Engineer: This site on the TfoX N-terminal domain-containing protein mixes methionines and aromatic rings with basic side chains and loop backbone, so a binder has to satisfy greasy and polar groups side by side.

The target is: MTDTPQLTDGPEPAEVPDPAGRYQEIAAELAPHGATPAQMFGMPCLKDANGKAFLGLHRGELVCRLGRDTPAFAEALHLPDAHLFDPAGGRPMKDWVCLPAGSAGHWDNFAEAAFRSPR

The starting minibinder, 93 residues long, is: SLSPKQQEKQDVINEAIEKIAEKRIKDEVKKGKILEDEAELGFGIMVRIYKRQVSVMTMEQIVEVLKQAFKKYDIDGSDKDFLKKLERVLLSN

Analyst: Every structure here is computed, and every verdict on binding comes from a prediction rather than a measurement.

Engineer: What does K51→M do in the binder's second helix?

Analyst: It brings a large predicted loss. K51 hydrogen-bonds to the backbone of target A88, whereas methionine has no side-chain donor and finds no lasting contact. That bond probably anchors this part of the helix. The starting design remains the current lead.

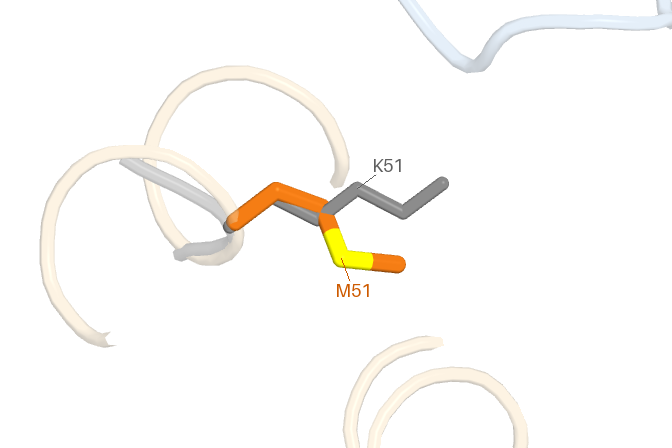
K51→M, with the old binder overlaid on the new pose, the old side chain gray and the new orange; target residues, blue elsewhere, are too distant to appear. Only one of the repeated predictions is pictured each time, with dashes for its possible hydrogen bonds; the text goes by what most predictions agree on, which may be fewer bonds.

Engineer: And E40→L, in the same helix?

Analyst: That is expected to hurt. Either side chain rests against target M93, so the contacts leave the loss unexplained. E40 stays.

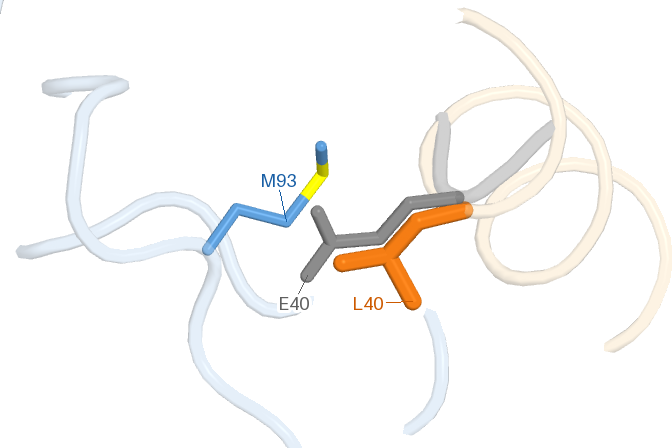
E40→L beside target M93.

Engineer: How does G42→A fare, also in helix 2?

Analyst: The calculation favors it, and it becomes the current lead. Glycine only grazes target M40 and F41, while alanine's methyl settles against M40. Binder I34 and I45 also gain contact with target F41, though binder R48 leaves target H58. Alanine plausibly fills a small gap and steadies the helix.

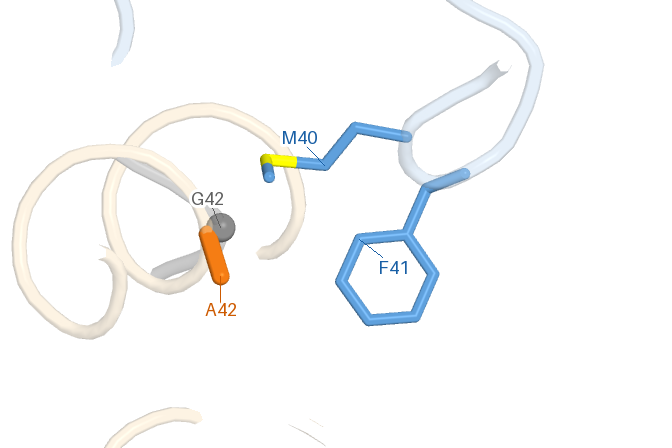
G42→A with target M40 and F41.

Engineer: What about I25→L in helix 1?

Analyst: It is strongly disfavored by the calculation. I25 lies against target F41, and leucine loses that contact. Binder A42 and I49 reach the ring and binder R48 meets target P87, without compensating. Since the two side chains are isomers, shape seems to matter here.

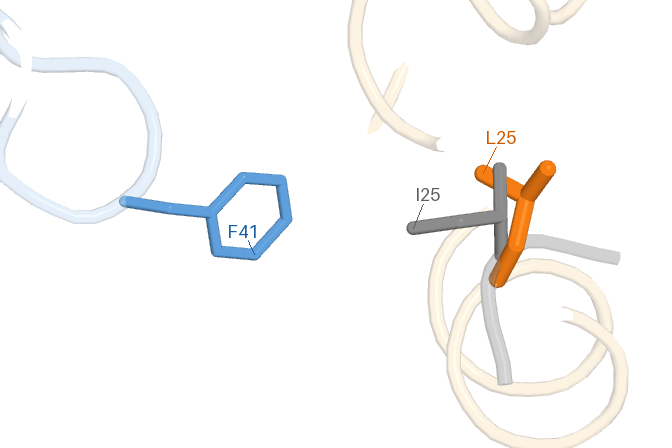
I25→L near target F41.

Engineer: And I34→Y, in the loop before helix 2?

Analyst: The predicted loss is large. Tyrosine keeps isoleucine's contact with target F41 and adds target M40, while binder I49 replaces I45 against F41. The bulkier side chain may disturb its neighbors' packing.

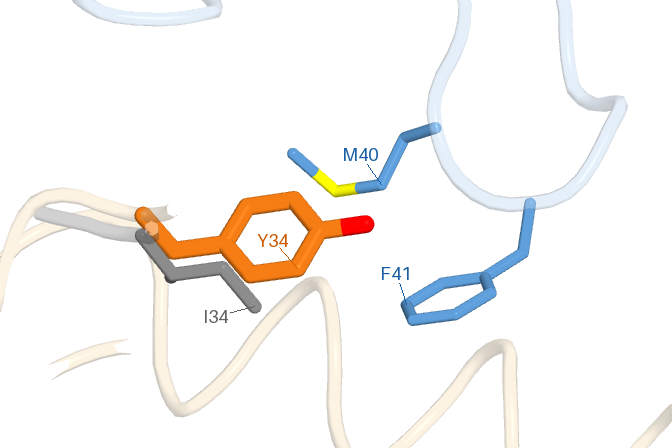
I34→Y with target M40 and F41.

Engineer: What happens with D37→E, early in helix 2?

Analyst: The prediction is essentially unchanged, so D37 stays. Aspartate lies against target K52 and forms a salt bridge with it, while the longer glutamate merely brushes it. That particular bridge appears dispensable, at least with the negative charge retained.

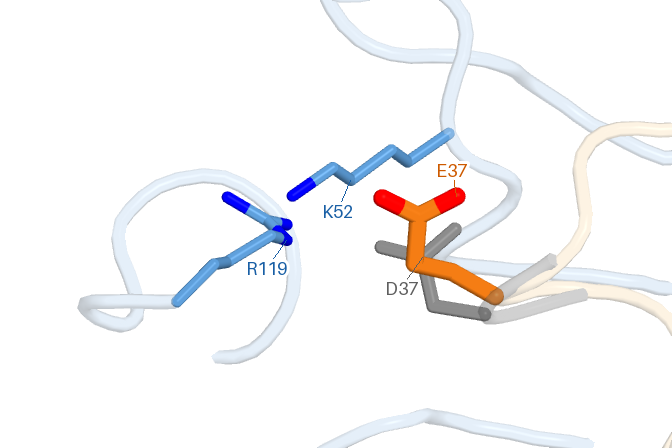
D37→E with target K52 and R119.

Engineer: Further along that helix, what does R48→Y do?

Analyst: It gives a large predicted gain and joins A42 in the current lead. Arginine presses its positive charge close to target R59. Tyrosine instead fits against target H58, R59 and P87. Elsewhere, binder I49 gains target F41 and binder E38 loses target M40. Relief of repulsion and broader packing probably both contribute.

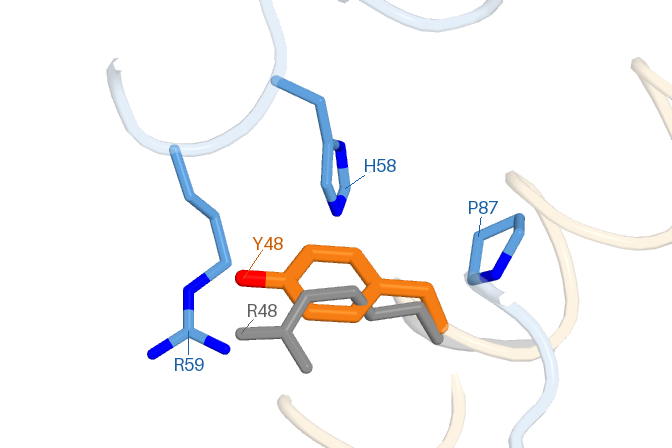
R48→Y among target H58, R59 and P87.

Engineer: And its neighbor, I49→K?

Analyst: The calculation disfavors it. Isoleucine sits against target F41, which lysine hardly reaches. Binder I45 also loses that ring, although binder A42 gains it. A charged, flexible chain seems a poor cover for phenylalanine.

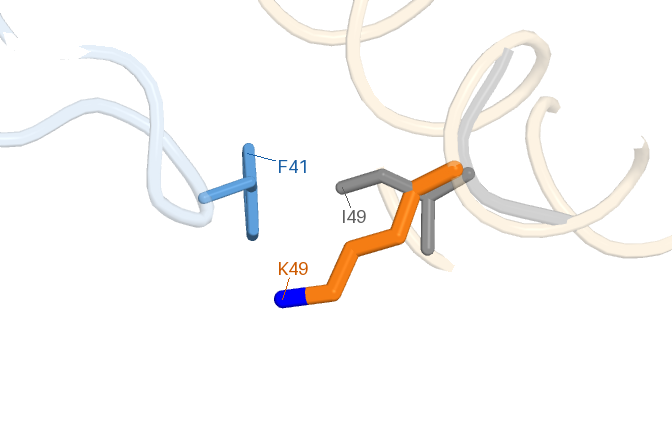
I49→K near target F41.

Engineer: How does L41→I in helix 2 compare?

Analyst: It comes out as a predicted loss. Both residues touch target M40, F85, M93 and W96, and binder E38 regains target M40, so the contacts offer no clear cause. Branching nearer the backbone may fit this hydrophobic pocket less well.

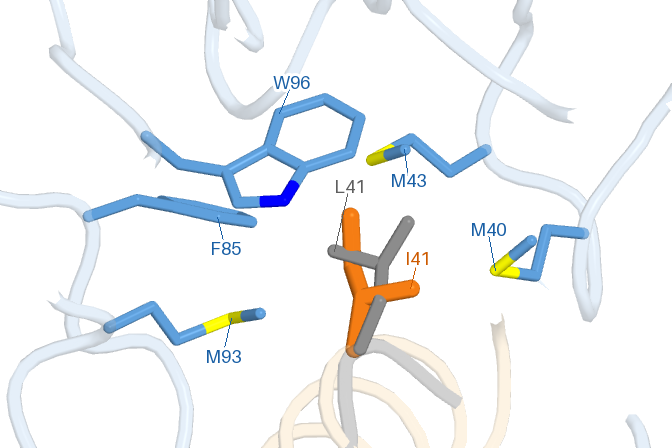
L41→I, with the old binder overlaid on the new pose, amid target M40, M43, F85, M93 and W96.

Engineer: What about L41→W?

Analyst: That is expected to hurt badly, so leucine stays. Tryptophan keeps target F85, M93 and W96 but trades M40 for M43 and C45. Binder I45 loses target M40, and binder E38 loses target K52. Despite new contacts nearby, the large ring probably forces a less suitable fit.

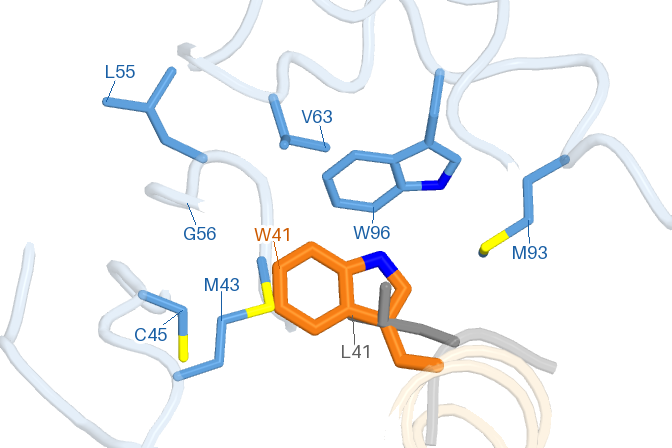
L41→W with target residues including M43, C45, M93 and W96.

Engineer: What comes of E38→N, a turn earlier in the helix?

Analyst: A predicted gain, and the mutation is carried into the current lead. Glutamate leans on target K52 and hydrogen-bonds to the backbone of target A53. Asparagine bonds to the backbone of target G51 as well as A53, perhaps because its amide can both donate and accept. Binder L35 settles against target G51 and K52, and binder D37 switches its salt bridge from target K52 to R65.

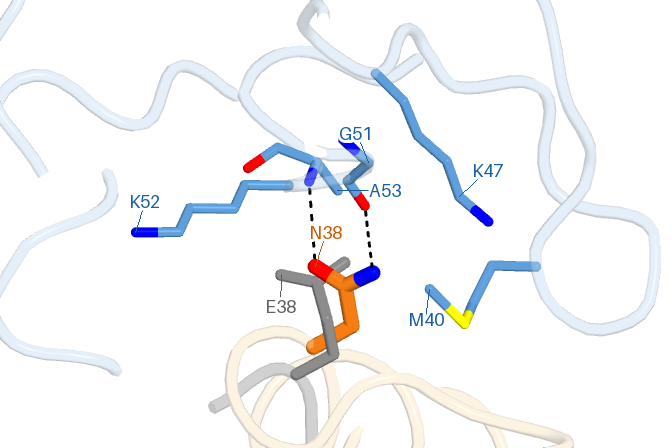
E38→N with target M40, K47, G51, K52 and A53.

Engineer: Back in helix 1, what about E18→L?

Analyst: The calculation is indifferent, and E18 stays. Leucine keeps the packing against target R91 but gives up glutamate's salt bridge to it. The charge pair may add little, or nonpolar contact may make up for it.

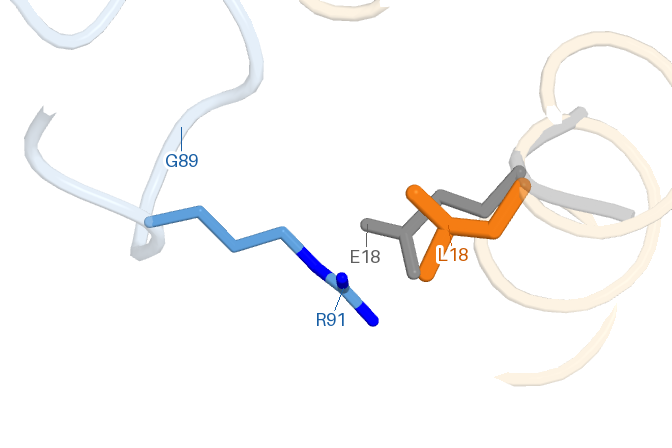
E18→L beside target G89 and R91.

Engineer: How does the A42→L variant do?

Analyst: It is disfavored by the calculation. Leucine extends alanine's contact with target M40 to F41, but binder I25 loses that ring as binder R24 gains it. Binder L35 also leaves target K52, and binder D37 swings from target R65 back to K52. There seems to be room for a methyl here, while a larger group displaces neighbors.

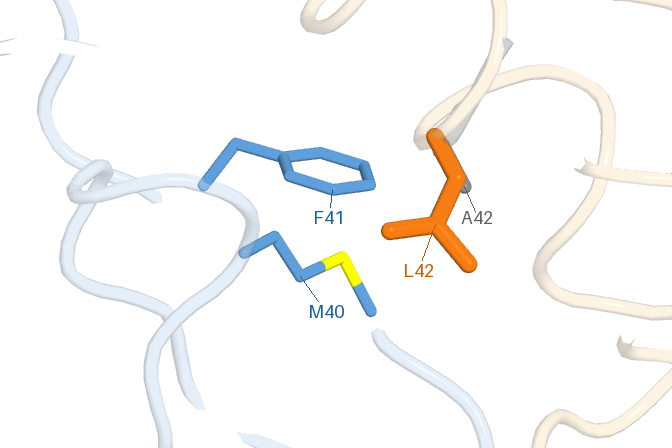
A42→L, with the old binder overlaid on the new pose, beside target M40 and F41.

Engineer: And D37→L?

Analyst: A heavy loss is predicted. Aspartate touches target K52 and pairs with target R65, whereas leucine holds no stable contact. The binder shifts, and its L35 loses target K52. Given that glutamate is tolerated in an earlier lead, negative charge near these basic residues may matter more than the exact partner.

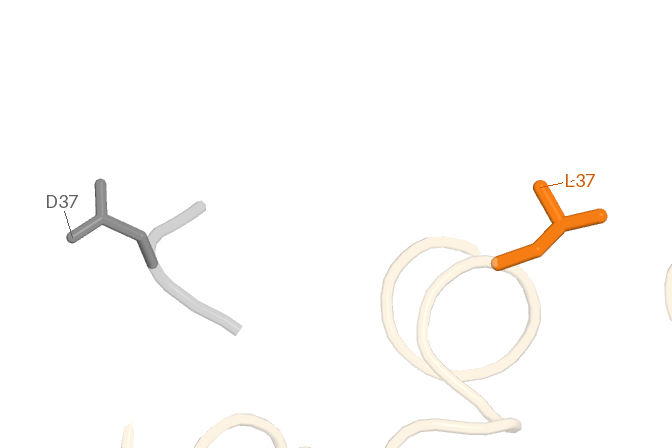
D37→L, with the old binder overlaid on the new pose and no target residue near enough to draw.

Engineer: What does N38→R do?

Analyst: It is expected to hurt. Arginine keeps the backbone bond to target A53, exchanges the one to G51 for one to R119, and touches target W96. However, it brings positive charge near target R65, which binder D37 abandons for target K52. Binder L35 and L41 also lose contacts. Repulsion and bulk are likely causes.

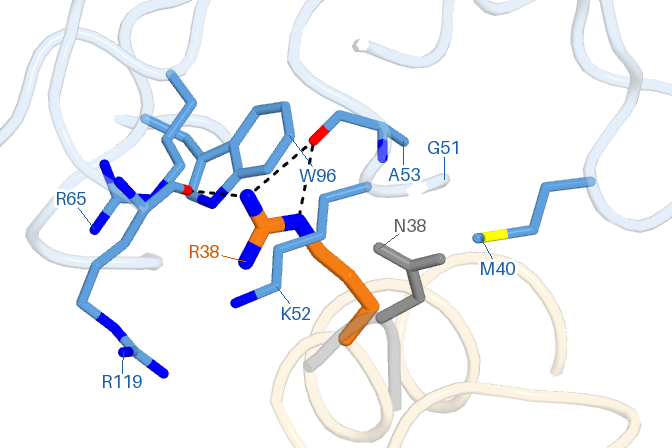
N38→R with target residues including G51, A53, R65, W96 and R119.

Engineer: And V47→Y in helix 2?

Analyst: The result is a predicted loss. Both side chains touch target A88, but binder K51 loses its bond to that residue's backbone, and a new contact between binder N38 and target M40 does not offset it. As with K51→M, the missing bond may be responsible.

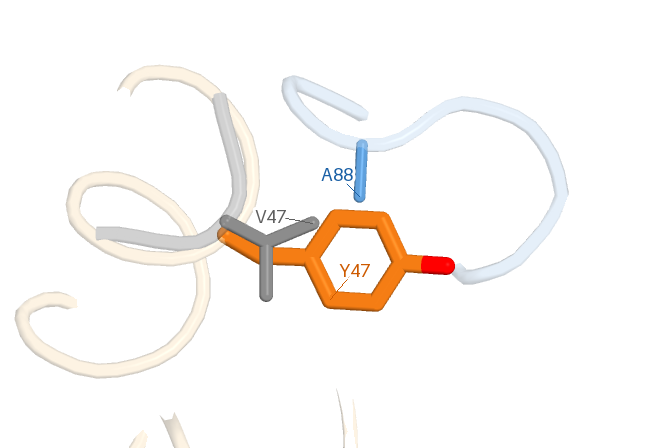
V47→Y beside target A88.

Engineer: Which design ranks highest overall?

Analyst: The one carrying E38→N + G42→A + R48→Y. It shows a large predicted gain over the start, with a confidently modelled interface in which binder Y48 also hydrogen-bonds to target R59.

Its sequence is: SLSPKQQEKQDVINEAIEKIAEKRIKDEVKKGKILEDNAELAFGIMVYIYKRQVSVMTMEQIVEVLKQAFKKYDIDGSDKDFLKKLERVLLSN

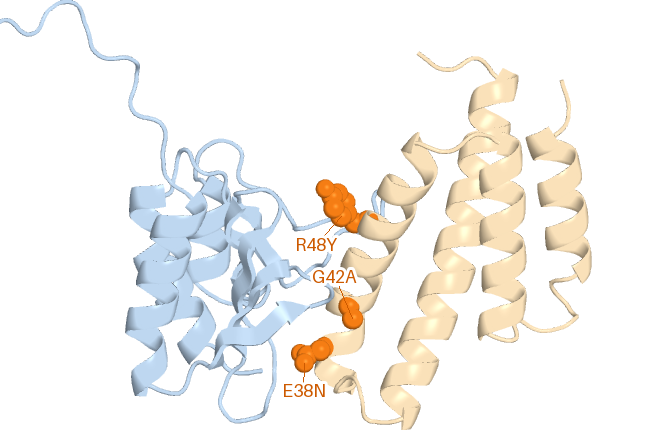
The final complex, with the target pale blue, the binder pale orange and the side chains from E38→N + G42→A + R48→Y as orange spheres.

Engineer: So what does this target want from a binder?

Analyst: The predictions favor a closely fitted hydrophobic center. Binder L41 occupies the pocket of target M40, M43, F85, M93 and W96, with a small alanine at binder position 42 against M40. Binder I25, I34, I45, M46 and I49 gather around target F41.

Around that center, they favor specific polar groups on the binder: asparagine at 38 for the backbone of target G51 and A53, lysine at 51 for the backbone of target A88, an acid at 37 near target K52 and R65, and tyrosine at 48 against target H58, R59 and P87. Binder position 18 tolerates either glutamate or leucine.

They disfavor extra bulk at binder positions 34, 41, 42 and 47, altered branching at 25 and 41, positive charge at 38, 48 and 49, and nonpolar replacements at 37, 40 and 51. Touching more of the target is not enough for a predicted gain, especially when it costs a neighbor its contact.